The target is a DUF952 domain-containing protein from an Acidimicrobiales bacterium.

Target sequence: MLLHIISKSDLERAKASGEIAPPSLESEGFVHCSYPDQLLIPANQRFHGRSDLVALVLNPAAIAQPLVVEDSYGSGTSFPHVYGPIPMDAIDRVIDFQPEPDGSFVLPPALRDSSHPDPESS

Starting nanobody, numbered sequentially along the chain: EVQLVESGGGLVQTGDSLRLSCAASGSNLSSKATAWFRQAPGKQRELVARVTKDGEIYYADFAKVRFTISRDTAKQTVYLQMSSLRPEDTAVYYCAVLLGPRYYWGQGTQVTVSS

Structure prediction before any mutation:
């Protein structure tokens, strides 16, 4: 499951243009993404206190641009980066992403256990 | 319009060195993010090395010791020096430049490393 944090206003801009091309693409050369078990790292480092966000669930098969898992900042954790704009048809779900009252984020319930279905328990 | 032409590929043996070149026209590379990617048959295109617009360099883990990316702005050329080549380095190697939000790619140069 590939995730991207974006503001609601930037998502509306992406709907108008047909693609997601955040400022990081020009300044860093890629679009920041994350897996569910690392989502809160960028959320709490880059987006603390922001109440205007969504988390996008992306379909990697709809992304023609290179997806590179790398540790660009020496943090000890590798993150998925997309080297180019993400097309709107790569969005599988849009999940509201609100901080707690102290401005920190927790993993939304919609992102828990969705990636490991047990056929006998469904 | 920017055009990128890779060259310097070929058939080499394990342990050999090879220098790939990427000649750019229609754009000034000195203030642009540039990169080398590779794609082996049946695999996705993967990063080898990149240079940011500010000149910072990053290598993929497999390339950190064996490969060097560099630029010659006077010639508008990006290089990839590859050493200690292995059969798993066999791929088409692409250079790319970021203009606005979009990477532009060359046609690629084949590198084949025999045992």
């Amino acid at each position: 499951m590939l995730l991207h944090i974006i503001s609601k206003s930037d998502l509306e801009r992406a709907k108008a243009s047909g693609e997601i091309a955040p400022p990081s693409l020009e300044s860093e050369g890629f679009v920041h993404c994350s897996y569910p078990d690392q989502l809160l790292i960028p959320a709490n480092q880059r987006f603390h206190g922001r109440s205007d966000l969504v988390a996008l669930v992306l379909n990697p098969a709809a992304i023609a641009q290179p997806l590179v898992v790398e540790d660009s900042y020496g943090s000890g954790t590798s993150f998925p980066h997309v080297y180019g704009p993400i097309p709107m048809d790569a969005i599988d779900r849009v999940i509201d992403f609100q901080p707690e009252p102290d401005g920190s984020f927790v993993l939304p319930p919609a992102l828990r256990d969705s990636s490991h279905p047990d056929p006998e328990s469904s | 319009e920017v055009q990128l032409v890779e060259s310097g590929g070929g058939l080499v043996q394990t342990g050999d060195s090879l220098r790939l070149s990427c000649a750019a026209s229609g754009s000034n590379l000195s203030s642009k993010a540039t990169a080398w990617f590779r794609q082996a048959p049946g695999k996705q295109r993967e990063l080898v090395a990149r240079v940011t617009k500010d000149g910072e360099i990053y290598y993929a883990d497999f390339a950190k010791v064996r490969f060097t990316i560099s630029r010659d702005t006077a010639k508008q050329t990006v290089y990839l020096q590859m050493s200690s080549l292995r059969p798993e380095d066999t791929a088409v190697y692409y250079c790319a430049v970021l203009l606005g939000p979009r990477y532009y790619w060359g046609q690629g140069t084949q590198v084949t490393v025999s045992s």

Every structure and outcome here comes from computational prediction and evaluation of the interface, and none is measured.

## Mutant 1

We begin by giving the nanobody Arg50Thr, Lys53Leu, Leu98Ile and Pro101Tyr. The mutant is predicted to bind much more weakly than the starting design, our incumbent.

No reliable pose emerges, so we can only ask what is given up. Arg50, in CDR2, forms a salt bridge with target Glu70, hydrogen-bonds to Ser72 and Tyr83, and lies against Phe30 and Tyr83. Threonine has neither the charge nor the reach for this, making it a likely culprit among the changes.

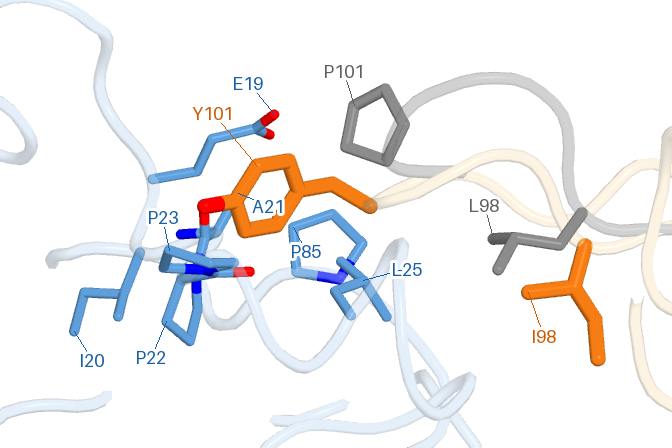
Pro101Tyr and Leu98Ile, overlaid on the earlier pose near target Glu19, Ala21 and Leu25, with old side chains gray, new ones orange and target residues blue. Here and below, any dashes link polar atoms that lie close in one sampled model; the text counts only contacts that most of the models share.

## Mutant 2

Next come Tyr58Leu, Leu98Ile, Arg102Gln and Tyr103Gln. Predicted affinity decreases sharply.

The model cannot place this nanobody with confidence. In the incumbent's CDR3, Arg102 pairs with target Glu19, while Tyr103 hydrogen-bonds to the target's Gly29 backbone and rests on Tyr83. The glutamines remove a charge and an aromatic ring, and either loss could matter.

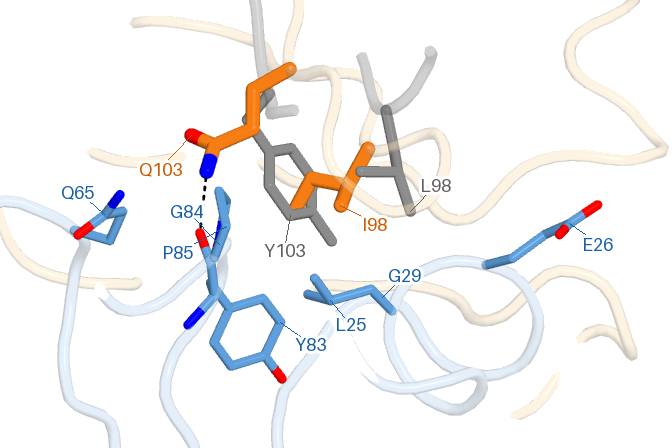
Tyr103Gln and Leu98Ile near target Leu25, Gly29 and Tyr83.

## Mutant 3

With Arg50Lys and Leu98Tyr, we get a poorer predicted binder.

Lys50 keeps the positive charge, but hydrogen-bonds to the target's Glu28 backbone in place of arginine's whole network. Tyr98, in CDR3, retains leucine's contact with target Leu25 and adds Glu26. Charge alone seems insufficient at position 50, perhaps because arginine's flat, branched tip can serve several partners at once.

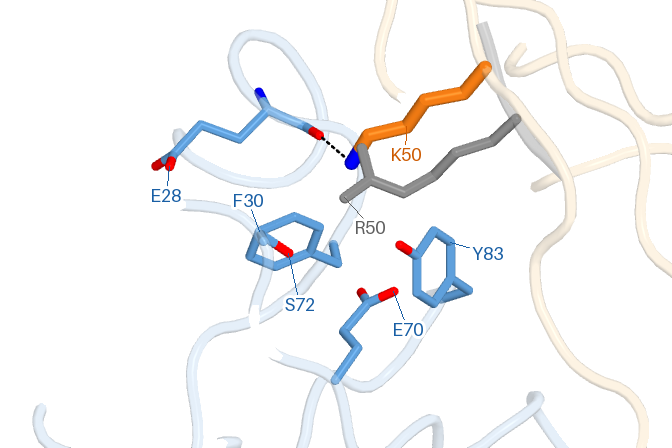
Arg50Lys among target Glu28, Phe30, Glu70, Ser72 and Tyr83.

## Mutant 4

Leu98Phe and Pro101Arg, both in CDR3, are together predicted to diminish binding.

Phe98 touches target Leu25 and Glu26, and Arg101 only grazes the target, as proline does. The contacts do not explain the decline, although this is the second mutant to lose ground with an aromatic ring at position 98.

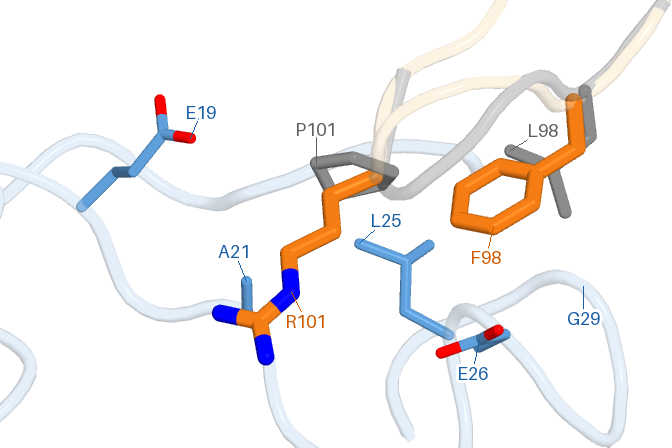
Pro101Arg and Leu98Phe near target Ala21, Leu25 and Glu26.

## Mutant 5

Now take Lys53Tyr, Tyr58Asn, Arg102Lys and Tyr103Ile. This combination is predicted to be severely damaging.

There is no trustworthy complex to inspect. Lysine could in principle still pair with target Glu19, but isoleucine cannot supply Tyr103's side-chain hydrogen bond to target Gly29. The ring of Tyr58, which sits against target Ser72, goes too.

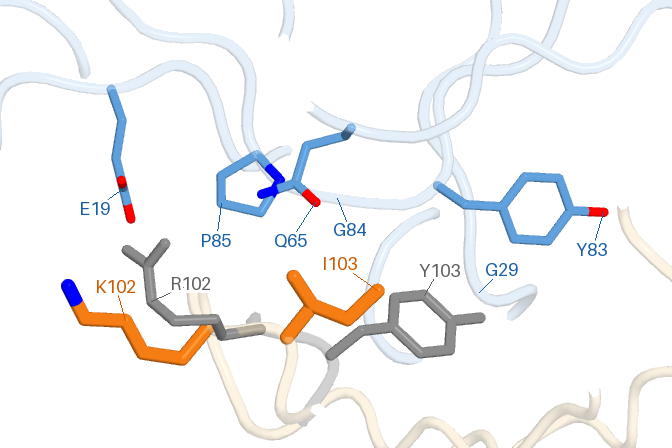
Tyr103Ile and Arg102Lys near target Glu19, Gly29 and Tyr83.

## Mutant 6

This mutant carries Leu29Ile, Ala33Val, Pro101Ser and Tyr103Met, and is predicted to bind more weakly.

Met103 still leans on target Tyr83 but loses the hydrogen bond to Gly29. In CDR1, Val33 reaches target Ser27, Glu28 and Gly29, where alanine has no lasting contact. Binder Lys53 also gains a backbone hydrogen bond with target Ser27, while Ile29 and Ser101 offer little. The loss at 103 may outweigh the gains.

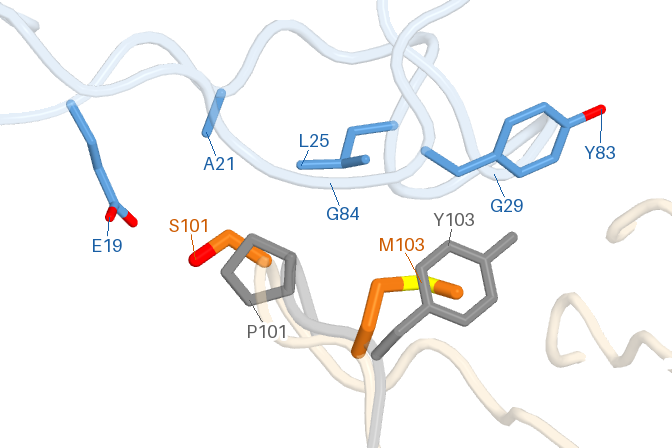
Pro101Ser and Tyr103Met near target Leu25, Gly29 and Tyr83.

## Mutant 7

We see Ala33Val, Pro101Ser and Tyr103Met again, now with Ile57Leu. The result is a far poorer predicted binder than the incumbent.

This time the pose is uncertain. Neither binder Leu29 nor Ile57 contacts the target steadily, so the contacts cannot tell us why these similar mutants differ.

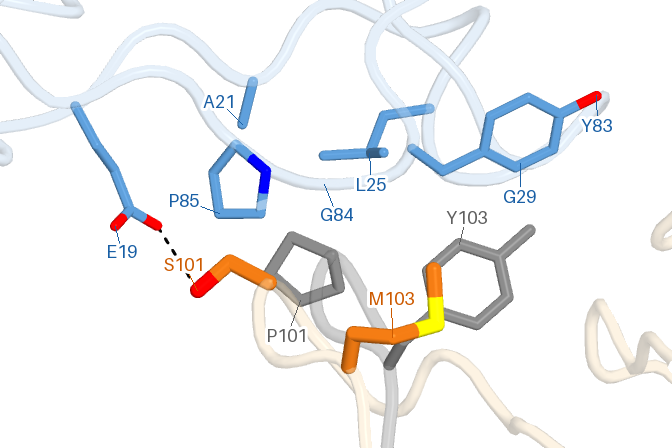
Pro101Ser and Tyr103Met with target Glu19, Gly29, Tyr83 and Pro85.

## Mutant 8

Here the changes are Arg50Gln, Tyr58Trp, Pro101Met and Arg102Gln. Predicted affinity decreases.

Trp58 spreads over target Glu28, Phe30 and Ser72, and Met101 settles against Ala21, Leu25 and Glu26. But Gln50 trades arginine's network for a hydrogen bond to the target's Glu28 backbone, and Gln102 reduces the salt bridge with Glu19 to a hydrogen bond. Extra packing apparently does not repay the lost charge pairs.

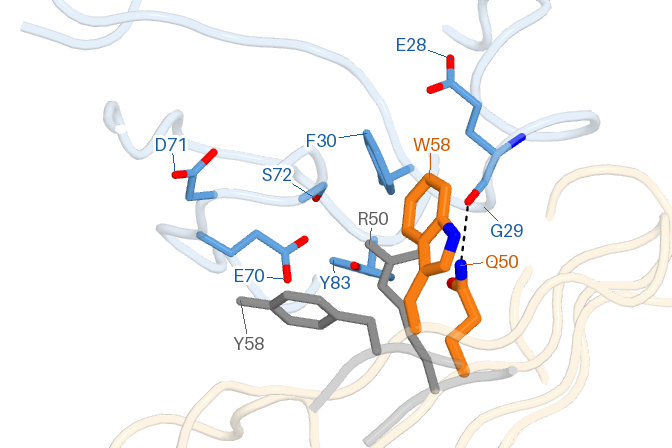
Arg50Gln and Tyr58Trp near target Glu28, Phe30, Glu70 and Ser72.

## Mutant 9

Arg50Pro, Lys53His, Pro101Ala and Tyr103Ala are predicted to diminish binding greatly.

No convincing pose is found. Arg50 and Tyr103 both rest on target Tyr83 and both make side-chain hydrogen bonds, which proline and alanine cannot do. Removing the two together plausibly strips the center of the interface.

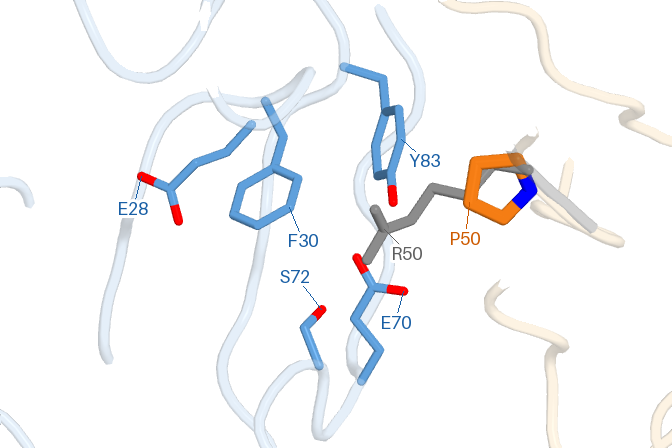
Arg50Pro, overlaid on the earlier pose, near target Phe30, Glu70 and Tyr83.

## Mutant 10

Consider Tyr58Lys with Tyr103Asn. The pair is predicted to bind far more weakly.

The placement is unreliable even with Arg50 intact, suggesting that at least one of these tyrosines matters. Asparagine can form hydrogen bonds, but is probably too short to reach target Gly29 while covering Tyr83.

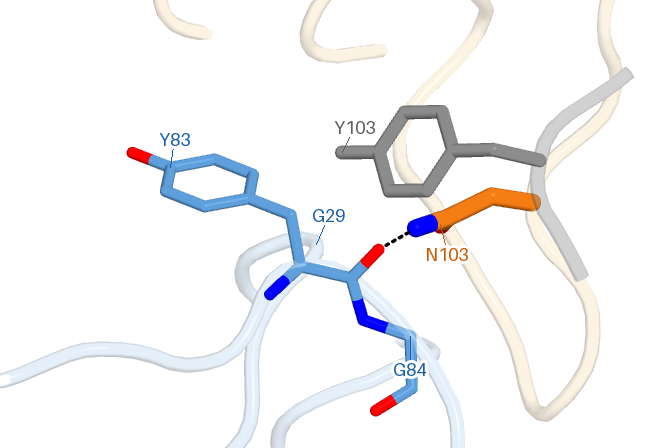
Tyr103Asn near target Gly29, Tyr83 and Gly84.

## Mutant 11

Ala33Val and Pro101Ala come next. Predicted affinity increases, and this mutant becomes the incumbent, carrying both changes forward.

Val33 meets target Gly29, whose lack of a side chain leaves room for a close approach. Ala101 remains at the fringe. Elsewhere in the binder, Lys53 gains a backbone hydrogen bond with target Ser27, and Leu98 reaches Glu26.

Mutant 6 shows those same two gains, but lacks Tyr103. Valine may improve the fit, or removing proline may relax CDR3; we cannot separate the two.

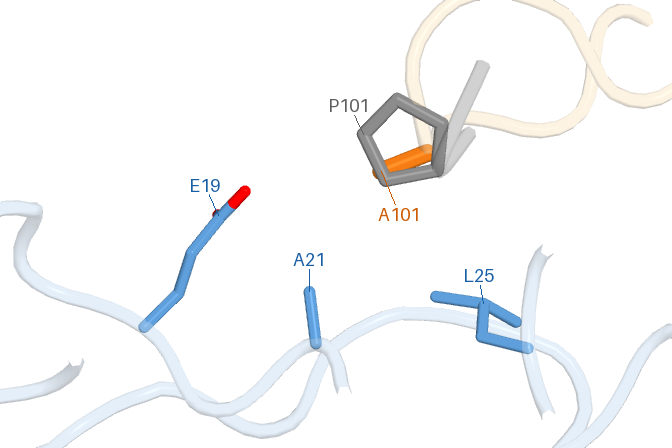
Pro101Ala near target Glu19, Ala21 and Leu25.

## Mutant 12

Onto that incumbent go Leu98Lys and Tyr103Phe. They are predicted to be highly damaging.

The model gives no dependable pose. Phenylalanine keeps the ring but lacks the hydroxyl that bonds to target Gly29, while lysine brings a charge beside the target's hydrophobic Leu25. Either could be responsible, so this does not prove the hydroxyl essential.

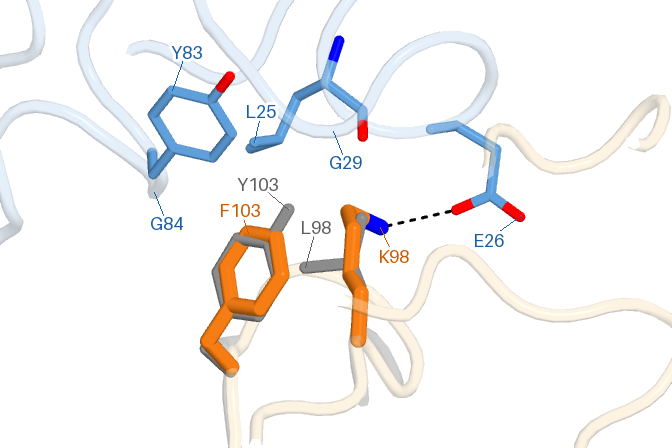
Tyr103Phe and Leu98Lys near target Leu25, Glu26, Gly29 and Tyr83.

## Mutant 13

Thr52Ala, Lys53Pro, Leu98Tyr and Tyr103Gly give a much poorer predicted binder.

Its position on the target is unresolved. In the incumbent, Thr52 touches target Glu28, and Lys53 pairs with Glu26 and bonds backbone to backbone with Ser27. Proline has no charge or backbone NH and may distort CDR2, while glycine removes Tyr103's side chain entirely.

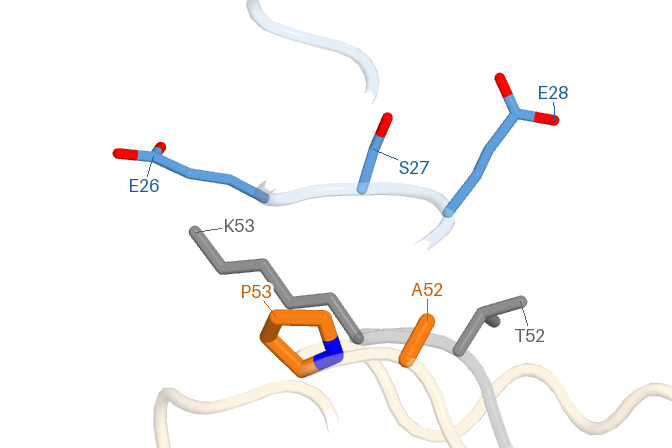
Lys53Pro and Thr52Ala beside target Glu26, Ser27 and Glu28.

## Mutant 14

With Ser31Gly, Thr52Ala, Tyr58His and Tyr103Met, predicted affinity decreases.

Met103 again keeps target Tyr83 and loses Gly29. Ala52 only brushes target Glu28, and binder Arg50 loses the hydrogen bond it makes to that residue's backbone in the incumbent. His58 gains a hydrogen bond to target Glu70, and Gly31 has no steady contact. A looser hold on the target's Glu28 and Gly29 is a reasonable explanation.

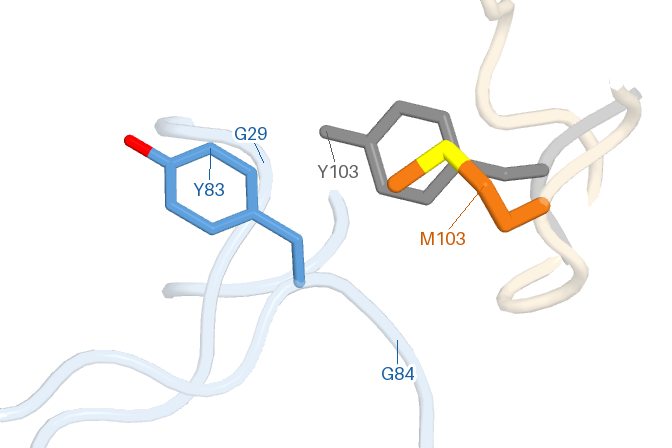
Tyr103Met beside target Gly29, Tyr83 and Gly84.

## Mutant 15

We turn to Thr52Val, Tyr58Leu, Ala101Arg and Tyr103Gly. The mutant is predicted to bind much more weakly.

We have no credible pose to read. Losing Tyr103's hold on target Gly29 and Tyr83 is a familiar suspect, but leucine also replaces a ring that lies along target Glu70, Asp71 and Ser72.

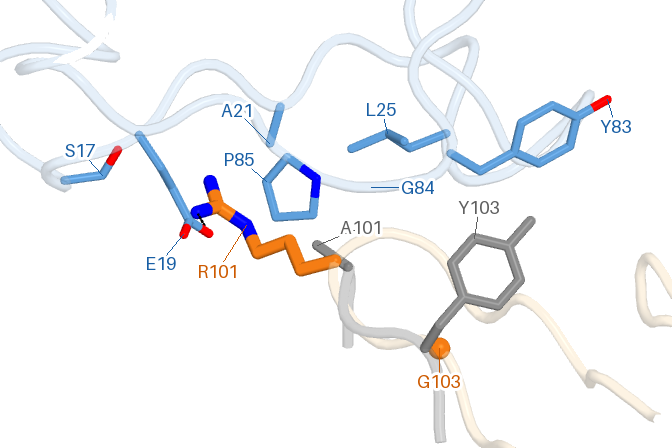
Ala101Arg and Tyr103Gly near target Glu19, Leu25, Tyr83 and Pro85.

## Mutant 16

Lys53Ser, Tyr58His, Leu98Met and Gly100Arg are predicted to boost binding. All four are carried into a new incumbent.

Ser53 gives up the salt bridge with target Glu26, but keeps the backbone bond with Ser27 and adds another hydrogen bond to its main chain. His58 exchanges tyrosine's packing for a hydrogen bond to target Glu70. Flexible, unbranched Met98 covers target Leu25, Glu26 and now Gly29.

Arg100 and its neighbor Ala101 both hydrogen-bond to target Glu26 through their backbones, so the benefit there may come from loop shape more than charge. No single change can take the credit.

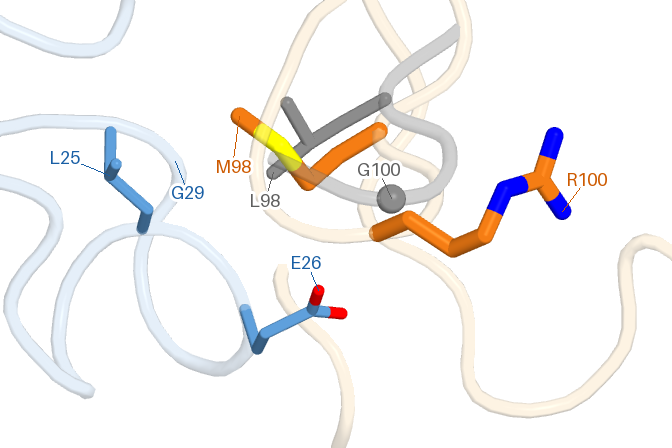
Leu98Met and Gly100Arg near target Leu25, Glu26 and Gly29.

## Mutant 17

Arg50Pro and Ala101Leu produce a large decrease in predicted affinity.

Pro50 touches only target Tyr83, abandoning arginine's salt bridge and hydrogen bonds. Leu101 packs against target Ala21, Leu25 and Glu26, but the backbone bonds from binder positions 100 and 101 to Glu26 disappear. As in mutant 8, added hydrophobic contact seems a poor trade for polar links.

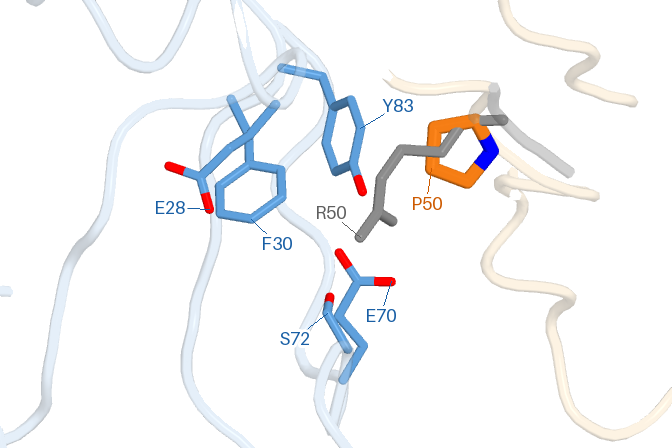
Arg50Pro among target Glu28, Phe30, Glu70, Ser72 and Tyr83.

## What this target wants

The best design is mutant 16, a far better predicted binder than the start, with a confidently modelled interface. It carries Ala33Val, Lys53Ser, Tyr58His, Leu98Met, Gly100Arg and Pro101Ala.

Final sequence: EVQLVESGGGLVQTGDSLRLSCAASGSNLSSKVTAWFRQAPGKQRELVARVTSDGEIHYADFAKVRFTISRDTAKQTVYLQMSSLRPEDTAVYYCAVMLRARYYWGQGTQVTVSS

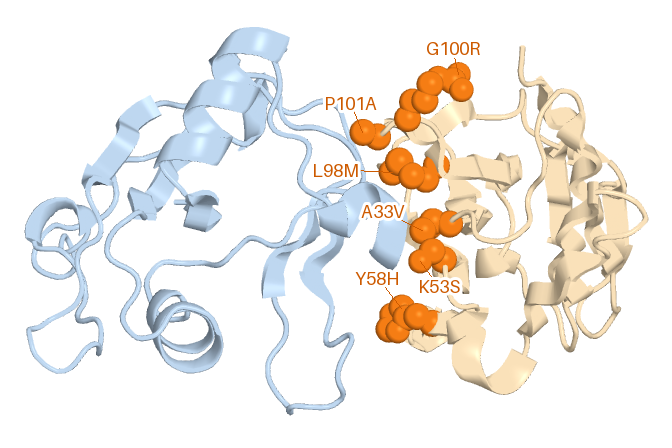
The final complex, with the target pale blue, the binder pale orange and the changed side chains as orange spheres.

The predictions favor keeping binder Arg50, to link target Glu70, Ser72 and Tyr83, and Tyr103, to join Tyr83 with the Gly29 backbone. Every mutant replacing either loses ground, though always alongside other changes. They also favor retaining Arg102 opposite target Glu19. The untested framework residues Phe37, Leu47 and Trp105 provide hydrophobic cover for the target's Pro66, Val68 and Tyr83.

Along the target's stretch from Leu25 to Gly29, the predictions favor a close fit and hydrogen bonds involving backbones. That means a compact hydrophobic valine at binder position 33, a small polar serine at 53, a flexible methionine at 98, and arginine and alanine at 100 and 101 with their backbones facing Glu26. At 58, histidine offers a hydrogen bond to target Glu70. These preferences are supported as combinations.

The predictions argue against rings or charge at binder position 98, large side chains at 101, and above all giving up Arg50 or Tyr103 in exchange for more packing elsewhere.